The surface this binder covered was mostly the side of a helix, with part of a second helix and some loop residues beside it. It belonged to a putative pterin-4-alpha-carbinolamine dehydratase from a Gammaproteobacteria bacterium, and the binder was a 79-residue minibinder. All the structures and outcomes here came from computer prediction, and none was measured at the bench.

The target sequence, possibly just one domain of the protein: MMSNFAKKQCEAKTSLLTDDEINSHLKEISSEWQLAEDSKSISRSFKFKNYYETMSFVNVVAMVAHQQDHHPEIIINYNTCRVEFSTHSVGGLSLNDFICAARVDGTLNI

The binder's starting sequence: SSKFIIKMLYIFAKLFSQIYDNDALDEFKEMIKKGFNKKTAIEFLKKMYKKIKKYDDKMLIAAINFISNIFKMLEEENQ

Folding the sequences together gives this model.
Amino acid sequence: MMSNFAKKQCEAKTSLLTDDEINSHLKEISSEWQLAEDSKSISRSFKFKNYYETMSFVNVVAMVAHQQDHHPEIIINYNTCRVEFSTHSVGGLSLNDFICAARVDGTLNI
Amino acid sequence: SSKFIIKMLYIFAKLFSQIYDNDALDEFKEMIKKGFNKKTAIEFLKKMYKKIKKYDDKMLIAAINFISNIFKMLEEENQ
């Protein structure tokens, strides 16, 4: 089931989320997303059969980032990648991070 | 596997058609109607490459890399 966040659009004008908002939004995305200890980013690791499957997924994530004009950090290994969202302009997490996390979740559910 | 490839091609076609308001998703659906195999997948990818060349956009790099990776996966399906 796709969350309501996956239907939303990232916006350039955004604000830093409160801890209560972060905790609420975490419930709307995959439980595999992990909040950083400093509460300034969320990340999820994905595992694949081989490097070609990994890179195919990475390029799909890149297309989501381009579409939303909100870009993650991506760490790529042979058969895994870690996707991390944060919002530099607000110094932590914004609604955009959760929108993009939900959209990434949706790429694997079809 | 073919199931993963079909999923990735669908996602690519959907995103590409949404971003540029083109018929990439319709082309994907036409490929599925013809039957998914190496030949029809390659024909689809060639059509997507031609569409990509029409745009002057940084996403072009990600789309070209996606296409290249799918070609590699199709080559491995025969091994």

The target's main helix presented Tyr52 and Glu53 at one end, Ser56, Asn59 and Val60 in the middle, and Met63, Val64, His66 and Gln67 at the other end. Phe48, Thr107 and Ile110 lay around the edges. The binder met this surface with its first and fourth helices. Each trial altered the best design so far and was compared with it.

Trial 1 combined M8L/I11L/N65R, and it ranked worse. In the binder's first helix, Met8 had rested against the target's Ser56, and Ile11 against Val60, Thr107 and Ile110. Asn65, in the fourth helix, had only grazed the target's Asn59. The variant could not be placed on the target with confidence, so there were no new contacts to read. Leucine keeps the greasy character of methionine and isoleucine but changes their shape, while arginine adds length and charge. Any of the three could have been responsible.

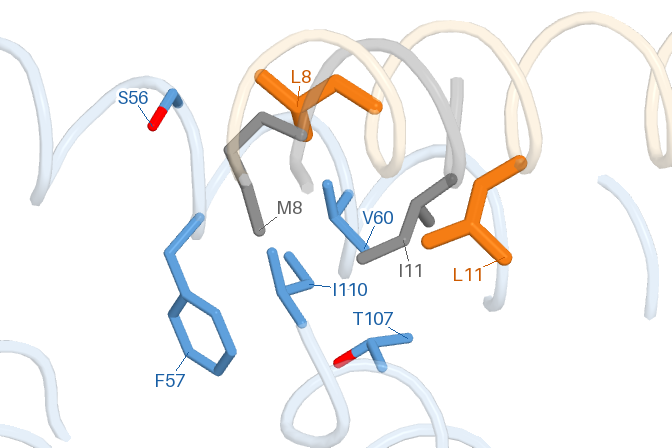
I11L and M8L near the target's Ser56, Phe57, Val60, Thr107 and Ile110, with old side chains in gray, new ones in orange and target residues in blue. These views use one predicted model apiece and draw its polar contacts as dashes; some don't hold up in repeat predictions, and the text doesn't count them.

With N69K, trial 2 came out behind in the prediction. The binder's Asn69 sat in the fourth helix, lightly brushing the target's Tyr52, Met55, Ser56 and Asn59. Once it became lysine, no dependable binding arrangement emerged. A residue with such close neighbours may have little spare room, and a long, charged side chain could have been hard to accommodate.

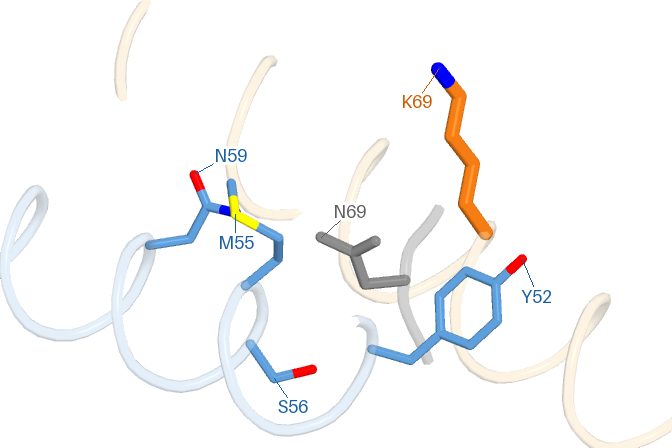
N69K laid onto the earlier design's pose, beside the target's Tyr52, Met55, Ser56 and Asn59.

Trial 3 tried N69L at the same position and also ranked worse, leaving the binder's placement uncertain. Leucine is uncharged and only a little larger than asparagine, so charge alone could not account for both results. What lysine and leucine both lack is asparagine's compact amide, which can give and accept hydrogen bonds. That group plausibly suited the target's polar Ser56 and Asn59.

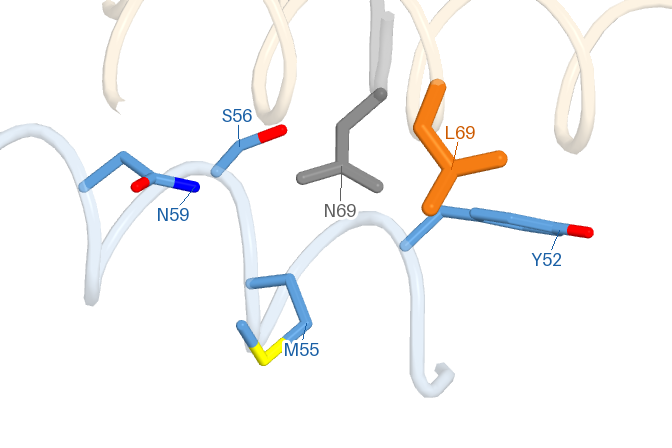
N69L laid onto the earlier design's pose, with the target's Tyr52, Met55, Ser56 and Asn59.

The changes in trial 4, L15I/F16I/M73D, were together expected to hurt binding. In the binder's first helix, Leu15 had lain against the target's Met63 and Val64, with Phe16 just reaching Met63. Met73, in the fourth helix, had leaned on the target's Tyr52 and Glu53. The prediction offered no trustworthy complex afterwards. Aspartate would have put a negative charge close to Glu53, and isoleucine branches near the backbone, which alters how it packs. Either was a reasonable suspect, but the trial could not separate them.

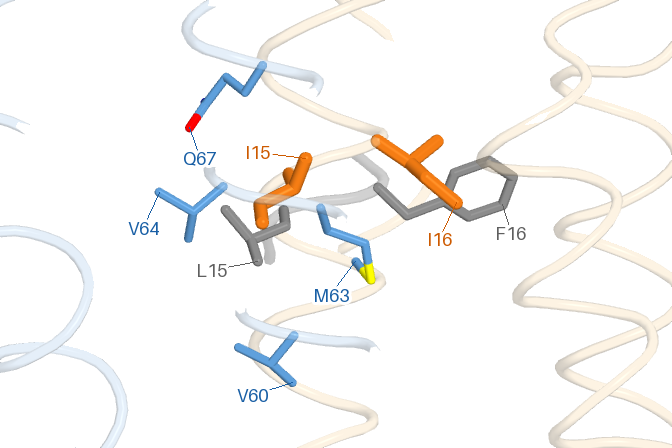
L15I and F16I, shown with the target's Val60, Met63, Val64 and Gln67.

In trial 5, F4W ranked worse. The binder's Phe4, near the start of the first helix, had nestled against the target's Phe48 and Glu53. Tryptophan is also aromatic, yet the variant had no well-defined position on the target. Its larger double ring may have been too much for a spot that accommodated phenylalanine.

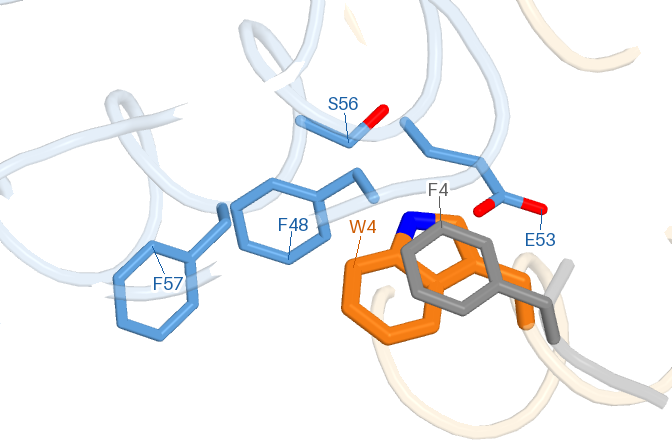
F4W beside the target's Phe48, Glu53, Ser56 and Phe57.

Trial 6 made the single change L15K and fell behind in the prediction. The binder's Leu15 had covered the target's Met63 and Val64, both hydrophobic, and with lysine the model could not settle on a binding mode. Burying a charged group means stripping away its water, and neither of those target residues could offer much in return. This position probably needed a nonpolar side chain.

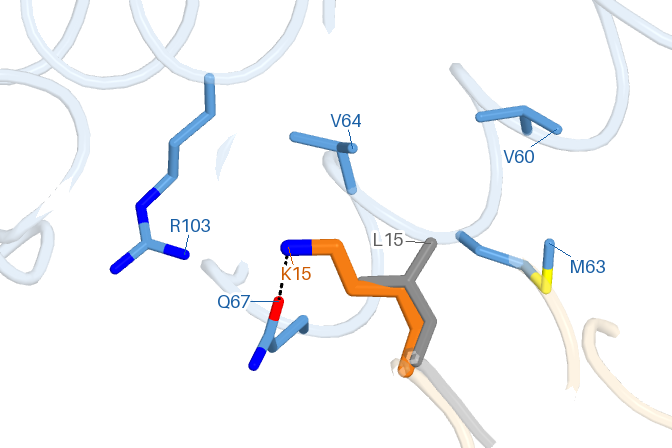
L15K among the target's Val60, Met63, Val64, Gln67 and Arg103.

Trial 7 introduced I6F, which ranked better. Position 6 lay in the binder's first helix, but neither isoleucine nor phenylalanine made lasting contact with the target, so the contacts did not explain the gain. The ring might have influenced how the binder's own helices fitted together, though that was only a guess. Phe6 became part of the best design so far.

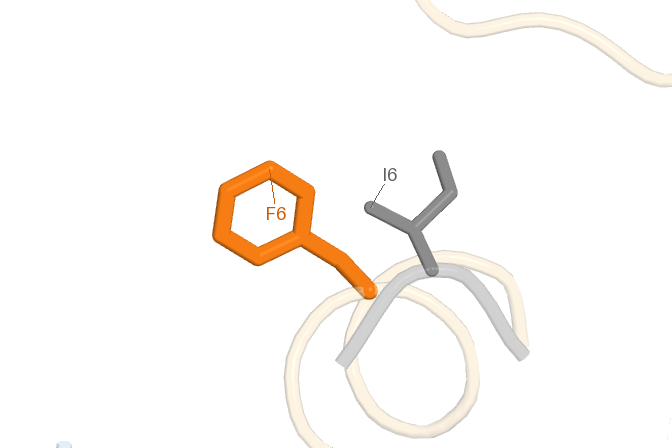
I6F, with no target residue close enough to be drawn.

For trial 8 the change was K58G, and it was expected to hurt. The binder's Lys58, in the fourth helix, had no regular partner on the target at this stage. Even so, the glycine variant could not be docked reliably. Glycine makes the backbone more flexible and tends to destabilize helices, so it may have loosened one that carried much of the interface.

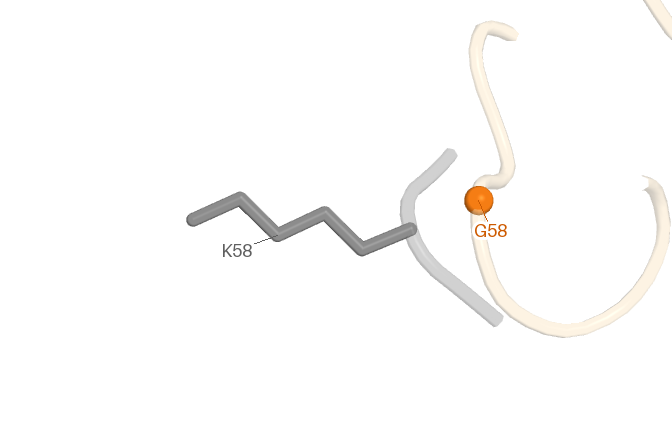
K58G, with no target residue near enough to appear.

M73L, in trial 9, came out ahead in the prediction. Leucine at the binder's position 73 touched the same target residues as methionine had, Tyr52 and Glu53. The differences appeared elsewhere: the binder's Phe4 now reached the target's Ser56, and its Asn69 settled against Met55 and Ser56. A shorter, less flexible hydrophobic side chain may have let this end of the binder sit more snugly. Leu73 was carried forward along with Phe6.

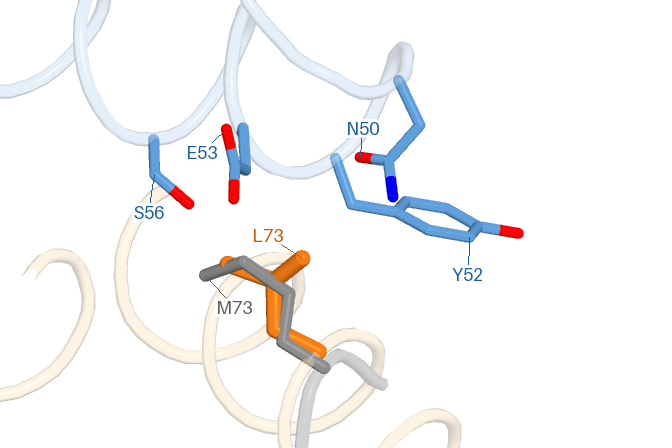
M73L next to the target's Asn50, Tyr52, Glu53 and Ser56.

Trial 10 tested M59F, and the design ranked far better. In the best design so far, the binder's Met59 had reached only the target's His66. Phenylalanine at this fourth-helix position spread across Ala62, Met63 and His66. A broad, rigid ring can lie against both a histidine ring and a methionine side chain, which probably made it a good cover for this patch. The gain came even though the binder's Ile19 lost touch with His66 and its Asn69 with Met55. Phe59 was kept.

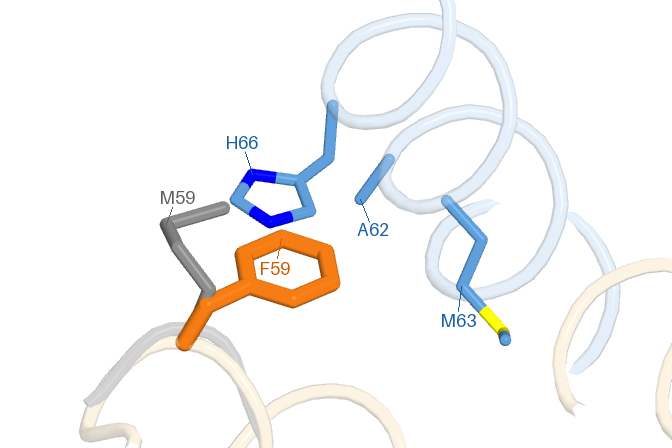
M59F with the target's Ala62, Met63 and His66.

After F4G in trial 11, the design came out far behind in the prediction. The binder's Phe4 had by then been touching the target's Phe48, Glu53 and Ser56. Glycine removed the whole side chain, probably weakened the helix as well, and left no credible model of the complex. Taken with the tryptophan result, this suggested that position 4 needed a side chain of about phenylalanine's size.

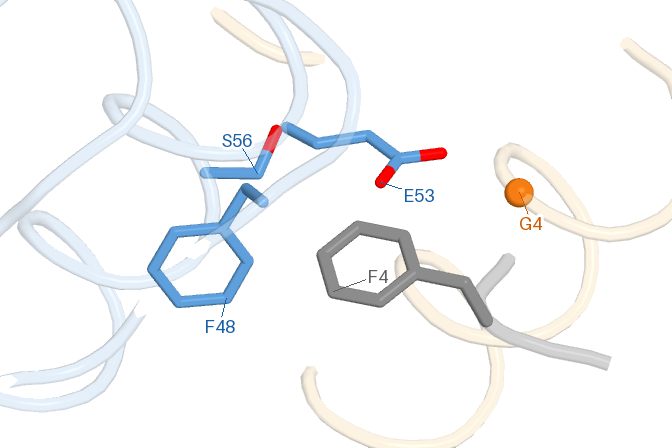
F4G near the target's Phe48, Glu53 and Ser56.

Trial 12 brought together Q18E/I19T/K58G and ranked far worse. In the binder's first helix, Gln18 had formed a hydrogen bond with the target's Gln67, while Ile19 had rested on Met63 and Gln67. Lys58 still had no consistent contact. Where the variant would sit was unclear. Glutamate added a charge, threonine took away hydrophobic surface, and the glycine had already ranked worse alone in an earlier design. No share of the loss could be assigned to any one of them.

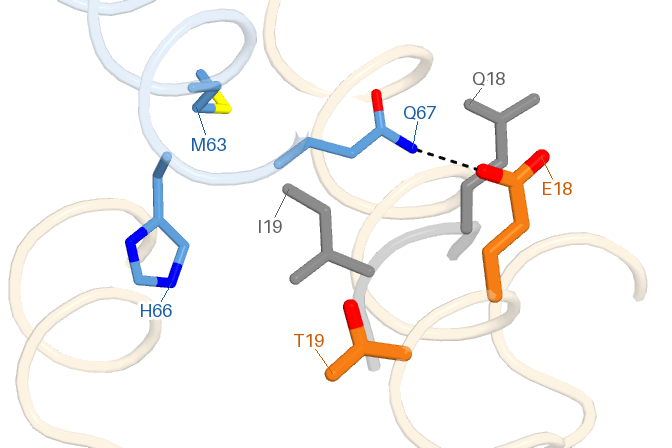
I19T and Q18E, shown with the target's Met63, His66 and Gln67.

Trial 13 took I19T by itself, and it too was expected to hurt binding badly. The binder's Thr19 no longer reached the target's Met63 and only skimmed Gln67. Other binder residues lost contacts as well: Met8 with Ser56, Ile11 with Val60, and Phe59 with Ala62. New contacts from the binder's Lys58 to His66, Phe66 to Met63 and Asn69 to Met55 did not compensate. Threonine branches like isoleucine but is shorter and polar, so the result pointed to a need for hydrophobic reach here. It also showed that the previous trial's loss did not require Q18E.

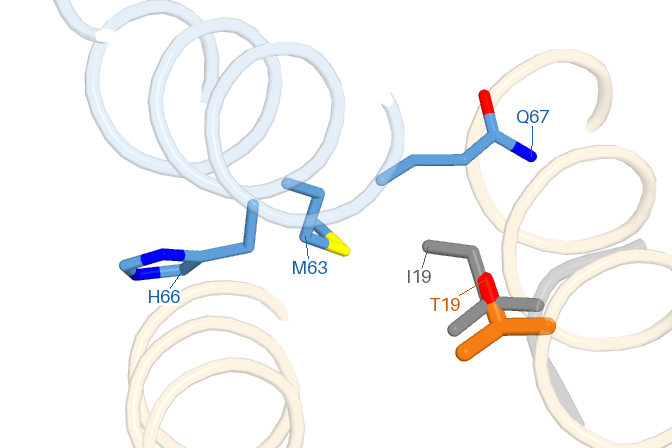
I19T beside the target's Met63, His66 and Gln67.

In trial 14, F59L ranked far worse. The binder's Leu59 still touched the target's Met63 and His66 but no longer reached Ala62, while its Asn69 regained Met55. That was a modest shift in contacts for so large a drop. Since both methionine and leucine had trailed phenylalanine by a wide margin, being hydrophobic was apparently not enough at this position. The ring's breadth and flat face probably mattered.

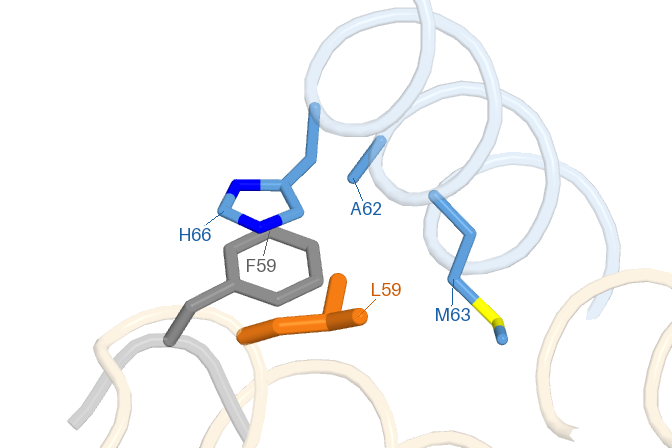
F59L with the target's Ala62, Met63 and His66.

Trial 15 applied I11A/L60A/L73V and came out ahead in the prediction. All three changes made binder side chains smaller. Ala11 kept the target's Thr107 but gave up Val60, position 60 stayed clear of the target, and Val73 held on to Tyr52 and Glu53. Along the binder's first helix, Lys7 gained contact with the target's Leu108, Met8 traded Ser56 for Phe57, and Leu15 reached Gln67. Trimming position 11 may have let that helix reseat itself, but none of the changes was tested alone.

The binder's Ile19 also lost Met63, and its Phe59 lost Ala62, so neither contact could be the whole reason those residues had been favored. All three changes entered the best design so far.

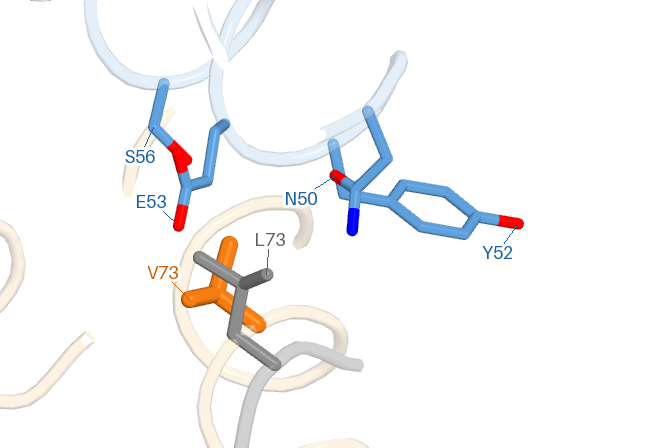
L73V near the target's Asn50, Tyr52, Glu53 and Ser56.

Trial 16, F66K, fell far behind in the prediction. The binder's Phe66 had occupied the middle of the interface, touching the target's Ser56, Asn59, Val60 and Met63, with a backbone hydrogen bond to Asn59. Lysine kept only a packing contact with Asn59, and the binder shifted on the target. Its Phe4 left Ser56, and its Lys7 lost both its packing and its hydrogen bond with Leu108.

The new position brought the binder's Met8 to Ser56 and Phe16 to Met63, and let its Asp57 form a hydrogen bond with His66, but these were not enough. A thin, charged side chain was probably a poor substitute for a ring over the hydrophobic Val60 and Met63.

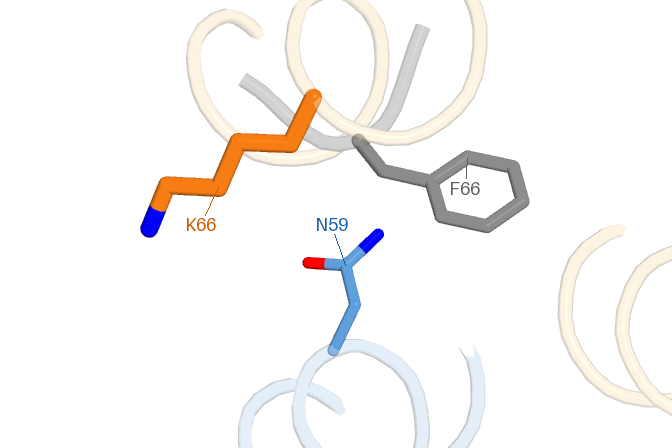
F66K and the target's Asn59, with the old binder laid onto the new pose.

With Q18N, trial 17 ranked about the same. The binder's Asn18 made a hydrogen bond to the target's Gln67, just as Gln18 had. Both side chains end in an amide, and this edge of the interface apparently tolerated a shorter reach. With no predicted advantage, the change was not carried forward.

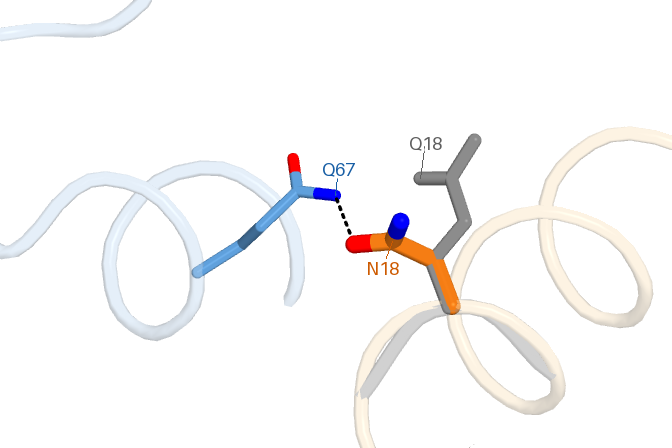
Q18N beside the target's Gln67.

The best design overall was the one from trial 15, which differed from the start by I6F/I11A/M59F/L60A/M73V. It ranked far better than the starting design, and its interface was predicted with confidence.

Its sequence: SSKFIFKMLYAFAKLFSQIYDNDALDEFKEMIKKGFNKKTAIEFLKKMYKKIKKYDDKFAIAAINFISNIFKVLEEENQ

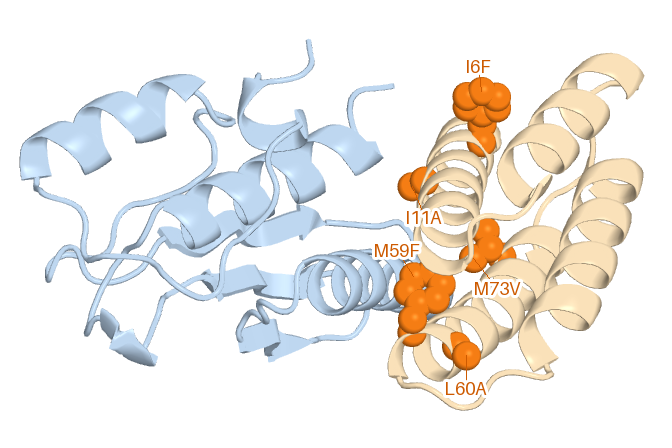
The whole final complex, with the target in pale blue, the binder in pale orange and the side chains that differ from the start as orange spheres.

For this target, the predictions favored a binder that covered the main helix with well-fitted hydrophobic side chains. Phenylalanine was preferred at binder position 4 against the target's Phe48, Glu53 and Ser56, at 59 against Met63 and His66, and at 66 over Val60 and Met63. Leucine suited position 15 beside Met63 and Val64, and isoleucine suited 19 beside Gln67. A compact nonpolar residue did well at 73 against Tyr52 and Glu53. Alanine was accommodated at 11, though only tested alongside other changes, and Phe6 was favored without touching the target.

Amides served the polar spots. The binder's Asn69 ended up hydrogen bonded to the target's Asn59, and either glutamine or asparagine at 18 could pair with Gln67. The predictions argued against lysine at 15 or 66, threonine at 19, leucine at 59, lysine or leucine at 69, and tryptophan at 4. They also disfavored glycine at 4 and 58, in the two helices that held the interface together.